# Nanobody mutations at the surface of a cupin domain protein

Target, a cupin type-2 domain-containing protein from Novosphingobium endophyticum: MPRSDALDFPRGGIQARYIELPKDELLAVYLQQGIPGHDAQGFHRTGTLDLVLLLEGRLRLLLDEGEVVLEPGDVVVQRDTNHAWRAGDDPARCFVVVSRPEDLP

Starting nanobody (VHH): EVQLVESGGGLVQAGGSLGLSCSASGLISGFDTLGWYRQAPGKQREFVARIYSFGYAEYADTVKGRFTISRDNAKNTVYLQMNSLKPEDTAVYYCSSELNLRYRYWGQGTLVTVSS

The site on the target comprised a strand running from Gln15 to Leu21, a helix carrying Tyr30, the N-terminal loop and neighbouring surface around Pro36 and Thr46. Numbering is sequential along each chain, with no antibody scheme applied.

Nothing was tested at the bench, so all structures and binding effects are computed. Each variant was built on, and compared with, the best design up to that point, called the parent sequence. Mutated residues always belong to the nanobody.

## Tyr52→Arg and Leu101→Phe

Tyr52 in CDR2 hydrogen-bonded to target Arg17 and packed on Tyr18, while Leu101 in CDR3 lay against target Arg17 and Ile19. Predicted affinity fell sharply after these mutations, and the variant had no reliable binding pose. A positive charge beside target Arg17 may have been repelled, or the larger ring at 101 may have crowded the strand.

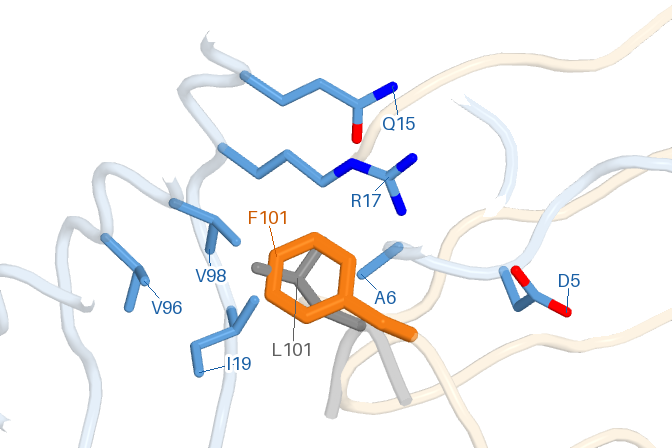
Leu101→Phe, with the old side chain in gray, the new one in orange and target residues, including Arg17, Ile19 and Val98, in blue. The close-ups each come from a single predicted structure, whose polar contacts are dashed; the text goes by what most predictions agree on, which may be fewer bonds.

## Leu27→Phe and Glu98→His

Leu27 in CDR1 grazed target Tyr30, and Glu98 in CDR3 formed a salt bridge with target Arg17. The pair appeared detrimental to modelled binding. The variant's placement was uncertain, but histidine cannot supply glutamate's negative charge, making loss of the bridge a plausible cause.

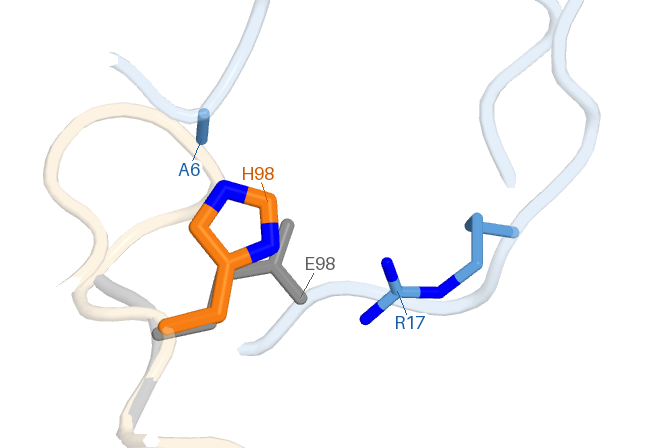
Glu98→His near target Ala6 and Arg17, with the variant overlaid on the parent's pose.

## Thr33→Tyr and Ser53→Lys

Thr33 in CDR1 lightly touched target Arg17, and Ser53 in CDR2 hydrogen-bonded to target Glu20 through both backbone and side chain. With these mutations in the sequence, expected affinity was much lower, and no dependable complex emerged. Although lysine complements glutamate in charge, this close approach may leave room only for small residues.

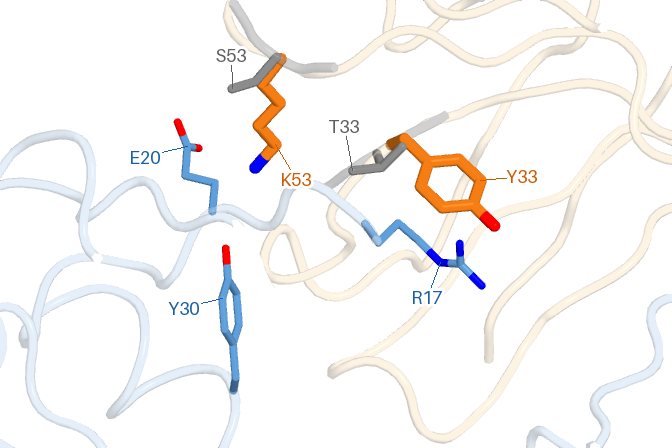
Thr33→Tyr and Ser53→Lys with target Arg17, Glu20 and Tyr30.

## Arg50→Lys and Phe54→Ser

In CDR2, Arg50 packed on target Arg17 despite their like charges, and Phe54 covered target Tyr18, Glu20 and Arg93. Computed affinity dropped steeply relative to the parent sequence, and the pose was unresolved. Serine offers little of a ring's packing surface, while lysine keeps the charge but lacks arginine's flat, stackable end. Either could have mattered.

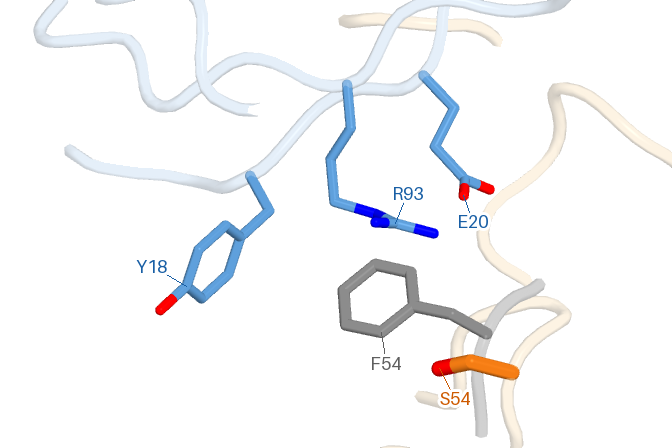
Phe54→Ser near target Tyr18, Glu20 and Arg93, overlaid on the parent's pose.

## Leu27→Met and Phe54→Asp

Leu27 sat at the edge of target Tyr30, and Phe54 rested on target Tyr18, Glu20 and Arg93. The model judged these mutations harmful to binding and could not place the variant with confidence. Aspartate might have paired with target Arg93, but it also removed the ring and brought negative charge near target Glu20.

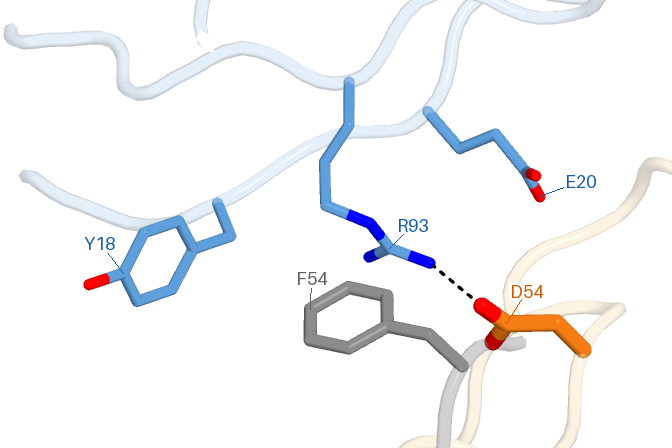
Phe54→Asp with target Tyr18, Glu20 and Arg93.

## Gly30→His and Tyr56→Ser

Gly30 in CDR1 had no consistent contact with the target, whereas Tyr56 in CDR2 packed on target Tyr18. Once both were replaced, predicted affinity was lower, with no trustworthy pose. Losing the aromatic contact is one possible reason, and losing glycine's backbone freedom in CDR1 is another.

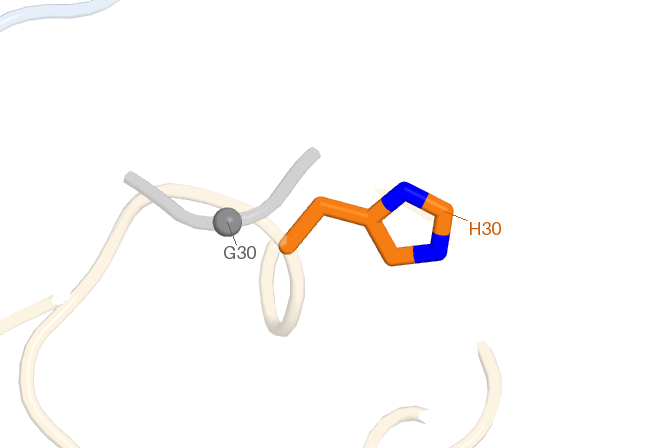
Gly30→His overlaid on the parent's pose, with no target residue close enough to draw.

## Arg102→Lys and Tyr103→Gln

In CDR3, Arg102 packed on target Leu7 and Thr46 and made a salt bridge with target Asp50. Tyr103 lay on target Pro36. Modelled affinity decreased following the mutations, and the binding mode was unclear. Lysine preserved the charge, so suspicion falls somewhat more on Gln103, which gave up the favourable packing of an aromatic ring on proline.

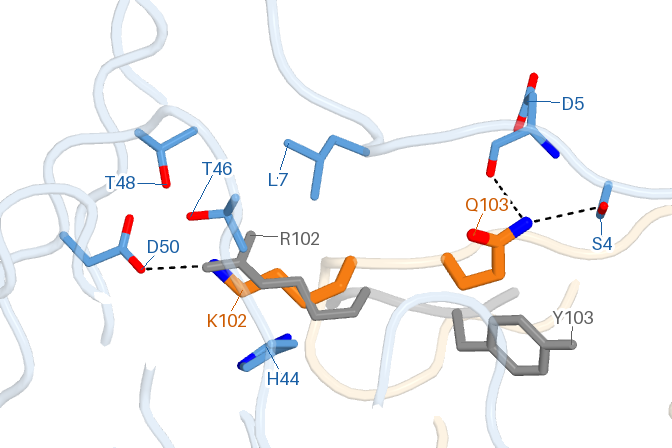
Arg102→Lys and Tyr103→Gln with target residues including Leu7, Thr46 and Asp50.

## Tyr52→Arg and Tyr105→Ser

Tyr52 engaged target Arg17 and Tyr18, and Tyr105 in CDR3 packed on target Arg3. This combination looked strongly detrimental to predicted binding and yielded no settled pose. Arg52 had now accompanied a large loss with two different partners, which suggests, without proving, that it fits this part of the strand poorly.

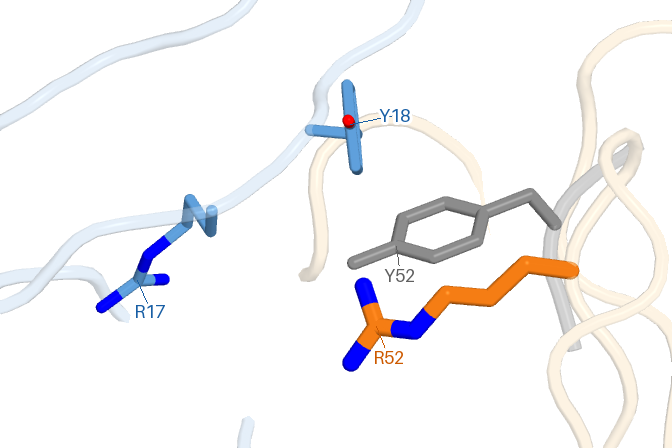
Tyr52→Arg with target Arg17 and Tyr18.

## Arg50→Asp and Glu98→Asn

Both positions faced target Arg17, Arg50 packing against it and Glu98 pairing with its charge. With the two mutations in place, computed affinity was far lower, and the complex could not be modelled reliably. Relieving the like-charge contact at 50 evidently was not enough, perhaps because short aspartate could replace neither the arginine's packing nor the salt bridge from 98.

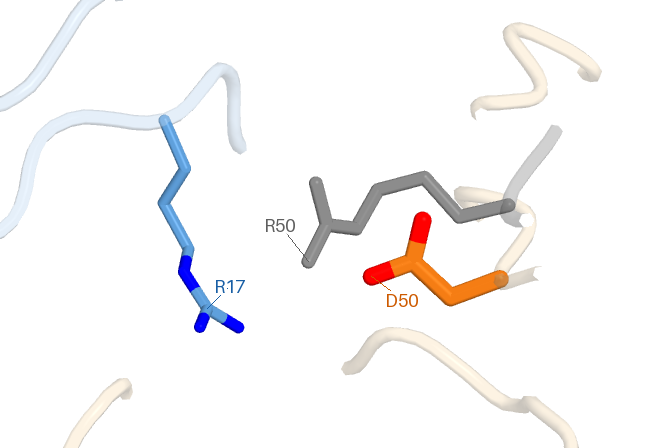
Arg50→Asp with target Arg17.

## Ile28→Val and Phe31→Leu

In CDR1, Ile28 packed on target Leu26, Val29 and Tyr30, while Phe31 only brushed target Glu20. Predicted affinity rose greatly after these mutations, and the variant became the parent sequence.

Val28 now just reached target Leu26, and Leu31 skimmed target Lys23 and Pro91. The added packing came in CDR3, with Leu101 meeting target Val98 and Tyr105 meeting target Met1 and Pro2. The mutated residues' own contacts do not explain the gain. A slimmer CDR1 may have let the other loops seat better, though neither mutation was tried alone.

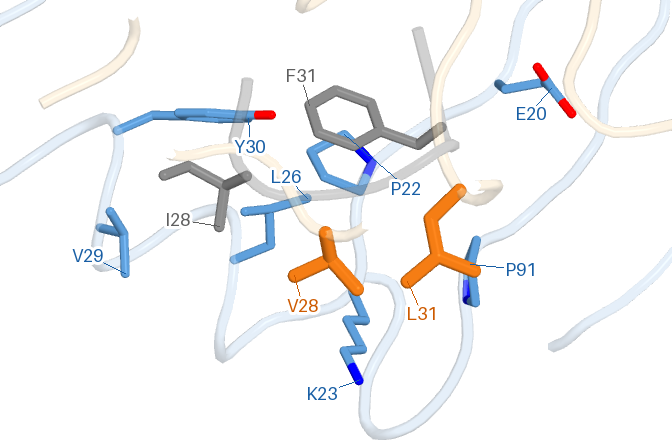
Ile28→Val and Phe31→Leu with target residues including Glu20, Lys23, Leu26, Tyr30 and Pro91.

## Tyr52→Met and Tyr103→Asp

In the new parent sequence, Tyr52 hydrogen-bonded to the backbone of target Tyr18 and packed on Tyr18 and Glu20. Tyr103 contacted target Asp5, Ile35, Pro36 and His38. Replacing both appeared very damaging to modelled binding and left the pose undetermined. Methionine cannot donate the hydrogen bond, and aspartate probably suited neither the nonpolar patch nor the nearby target Asp5.

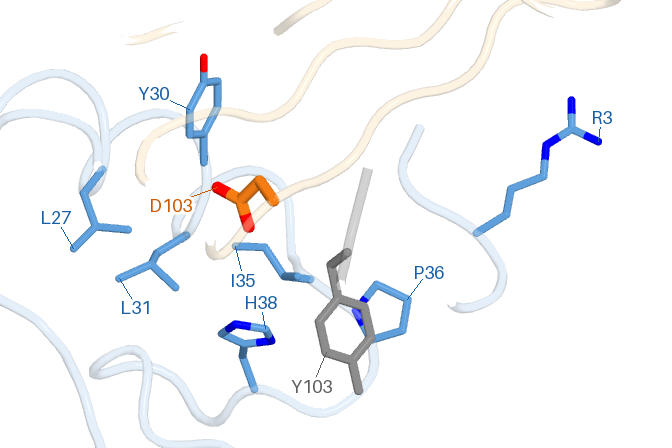
Tyr103→Asp near target Tyr30, Ile35, Pro36 and His38, overlaid on the parent's pose.

## Leu27→Ile and Tyr56→Phe

Leu27 still made only glancing contact with target Tyr30, and Tyr56 packed on target Tyr18. Once these mutations were in the sequence, expected affinity was higher, and both were carried forward in a new parent sequence.

Ile27 packed on target Val29, and Phe56 kept the contact with target Tyr18, suggesting that the hydroxyl was dispensable. Elsewhere, the backbone of Thr33 gained a hydrogen bond to target Glu20, framework Arg45 reached target Ser4, and Leu99 reached target Pro22. Tyr103 left target His38, and Tyr105 left target Met1 and Pro2. The gain may reflect this modest resettling as much as either side chain.

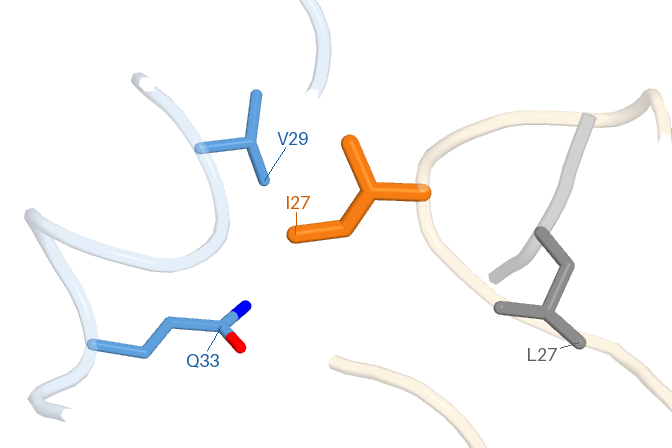
Leu27→Ile near target Val29 and Gln33, with the earlier binder overlaid on the variant's pose.

## Ile27→Thr and Tyr52→Lys

Ile27 leaned on target Val29, and Tyr52 held the target strand at Tyr18 and Glu20. Predicted affinity decreased greatly against the parent sequence, with no credible pose. Threonine made a nonpolar contact more polar, while lysine removed the ring and added charge near target Arg17. The earlier variants at 52 make lysine the likelier cause.

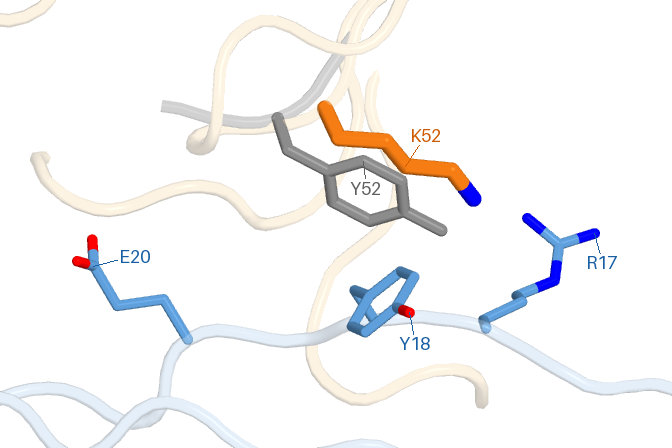
Tyr52→Lys with target Arg17, Tyr18 and Glu20.

## Ser53→Asp and Phe56→Asn

Ser53 made its hydrogen bonds to target Glu20, and Phe56 lay on target Tyr18. The mutations appeared highly unfavourable for computed binding, and the variant's position was doubtful. Aspartate probably set one carboxylate against another, and asparagine lacked the aromatic surface that tyrosine and phenylalanine had both provided.

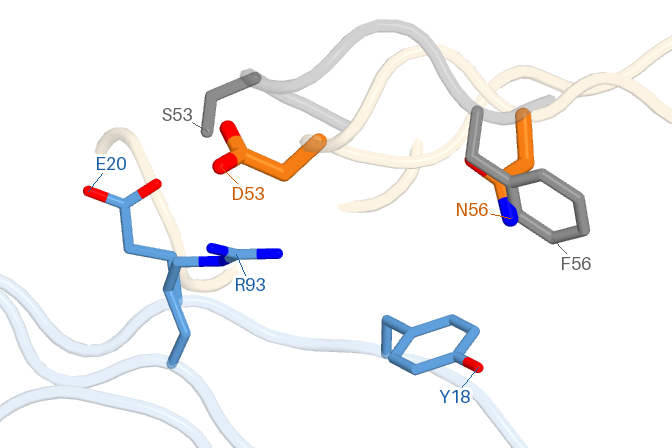
Ser53→Asp and Phe56→Asn with target Tyr18, Glu20 and Arg93.

## Arg102→Ile and Tyr105→Asn

By this stage, Arg102 formed a salt bridge with target Asp5, hydrogen-bonded to the backbone of target Thr46, and packed on target Ala6, Leu7, His44 and Thr46. Tyr105 packed on target Tyr30. With both mutated, predicted affinity was essentially unchanged, and the parent sequence was retained.

Ile102 packed on target Ala6, His38, His44 and Thr46, Asn105 barely reached target Tyr30, and the nanobody's Arg45 lost target Ser4. Nonpolar packing at 102 may have offset the missing polar bonds, which at an exposed site can be worth little.

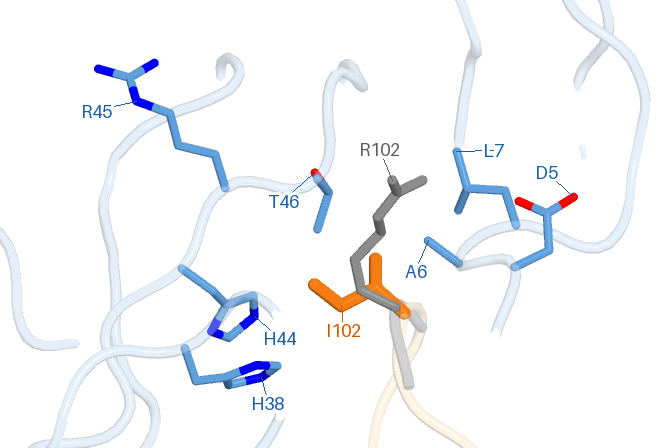
Arg102→Ile with target residues including Asp5, Ala6, His38, His44 and Thr46.

## Tyr52→Gln and Glu58→Asn

Tyr52 was bonded to the backbone of target Tyr18 and packed on Tyr18 and Glu20. Glu58, also in CDR2, lightly touched target Ala16, Arg17 and Tyr18. Modelled affinity fell heavily after the mutations, and no firm pose was found. Glutamine is uncharged and can hydrogen-bond, so the feature missing from every replacement at 52 was the ring. Removing negative charge near target Arg17 may also have contributed.

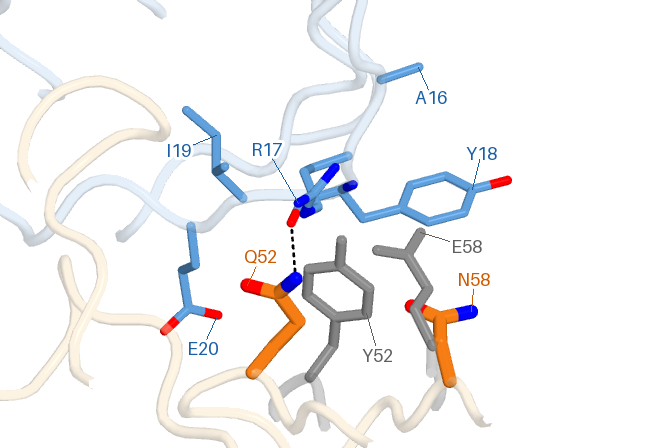
Tyr52→Gln and Glu58→Asn with the target strand from Ala16 to Glu20.

## Leu31→Phe and Asp32→Asn

In CDR1, Leu31 no longer had any persistent target contact, and Asp32 grazed target Glu20 and Tyr30. These mutations appeared strongly detrimental to predicted binding.

The restored Phe31 packed on target Glu20, Leu21, Pro22 and Tyr30, while Asn32 made no lasting contact. Leu101 gained target Val96, Arg102 a backbone hydrogen bond with target Ala6, and Tyr105 target Arg3. However, Ile27 lost target Val29, and in the framework Tyr37 lost its hydrogen bond to target Asp8 and Arg45 its contact with target Ser4. The bulky ring may have shifted the nanobody's seating. That would agree with the earlier gain involving Leu31, although Asn32 could share the blame.

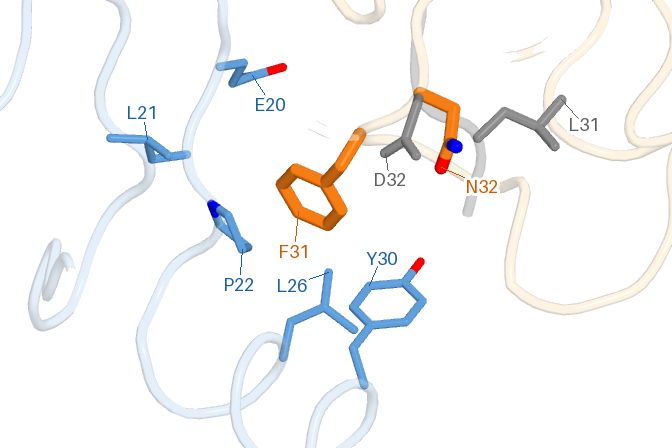
Leu31→Phe and Asp32→Asn near target Glu20, Leu21, Pro22 and Tyr30, with the parent overlaid on the variant's pose.

## The resulting design

The best design carried Leu27→Ile, Ile28→Val, Phe31→Leu and Tyr56→Phe. It was predicted to bind far better than the starting nanobody, with a confidently modelled interface.

Final sequence: EVQLVESGGGLVQAGGSLGLSCSASGIVSGLDTLGWYRQAPGKQREFVARIYSFGFAEYADTVKGRFTISRDNAKNTVYLQMNSLKPEDTAVYYCSSELNLRYRYWGQGTLVTVSS

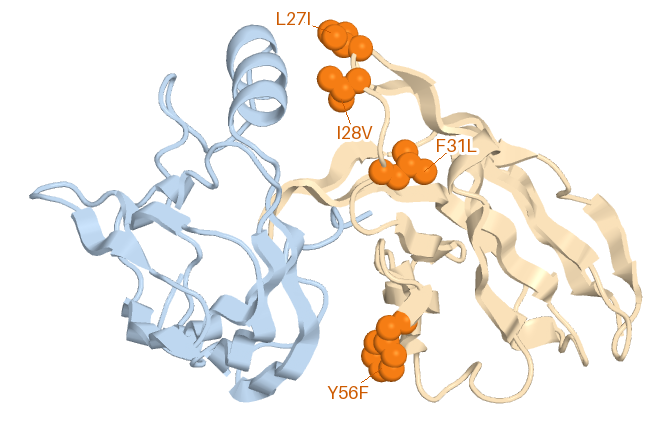
The whole final complex, with the target in pale blue, the nanobody in pale orange and side chains that differ from the start as orange spheres.

## What the predictions favour for this target

Because mutations came in pairs, preferences at single positions remain inferences. The clearest was for aromatic CDR2 residues around target Tyr18: tyrosine at 52, phenylalanine at 54, and phenylalanine or tyrosine at 56. Every variant that replaced Tyr52 suffered a large predicted loss. Small, neutral Ser53 and Thr33 suited hydrogen bonding to target Glu20.

The predictions also favoured keeping the charged network, in which Glu98 paired with target Arg17, and the nanobody's Arg50 and Arg104 paired with target Asp8. In CDR3, Leu101 supplied nonpolar packing on target Ile19 and Val98, and Tyr103 a ring against target Ile35 and Pro36. Positions 102 and 105 were more tolerant, accepting isoleucine and asparagine together.

CDR1 did best with moderate-sized aliphatic residues, namely Ile27 against target Val29, along with Val28 and Leu31. The models argue against bulk at 31 or 33, charge at 53, neutralising Glu98, and giving up the rings at 52, 54, 56 or 103.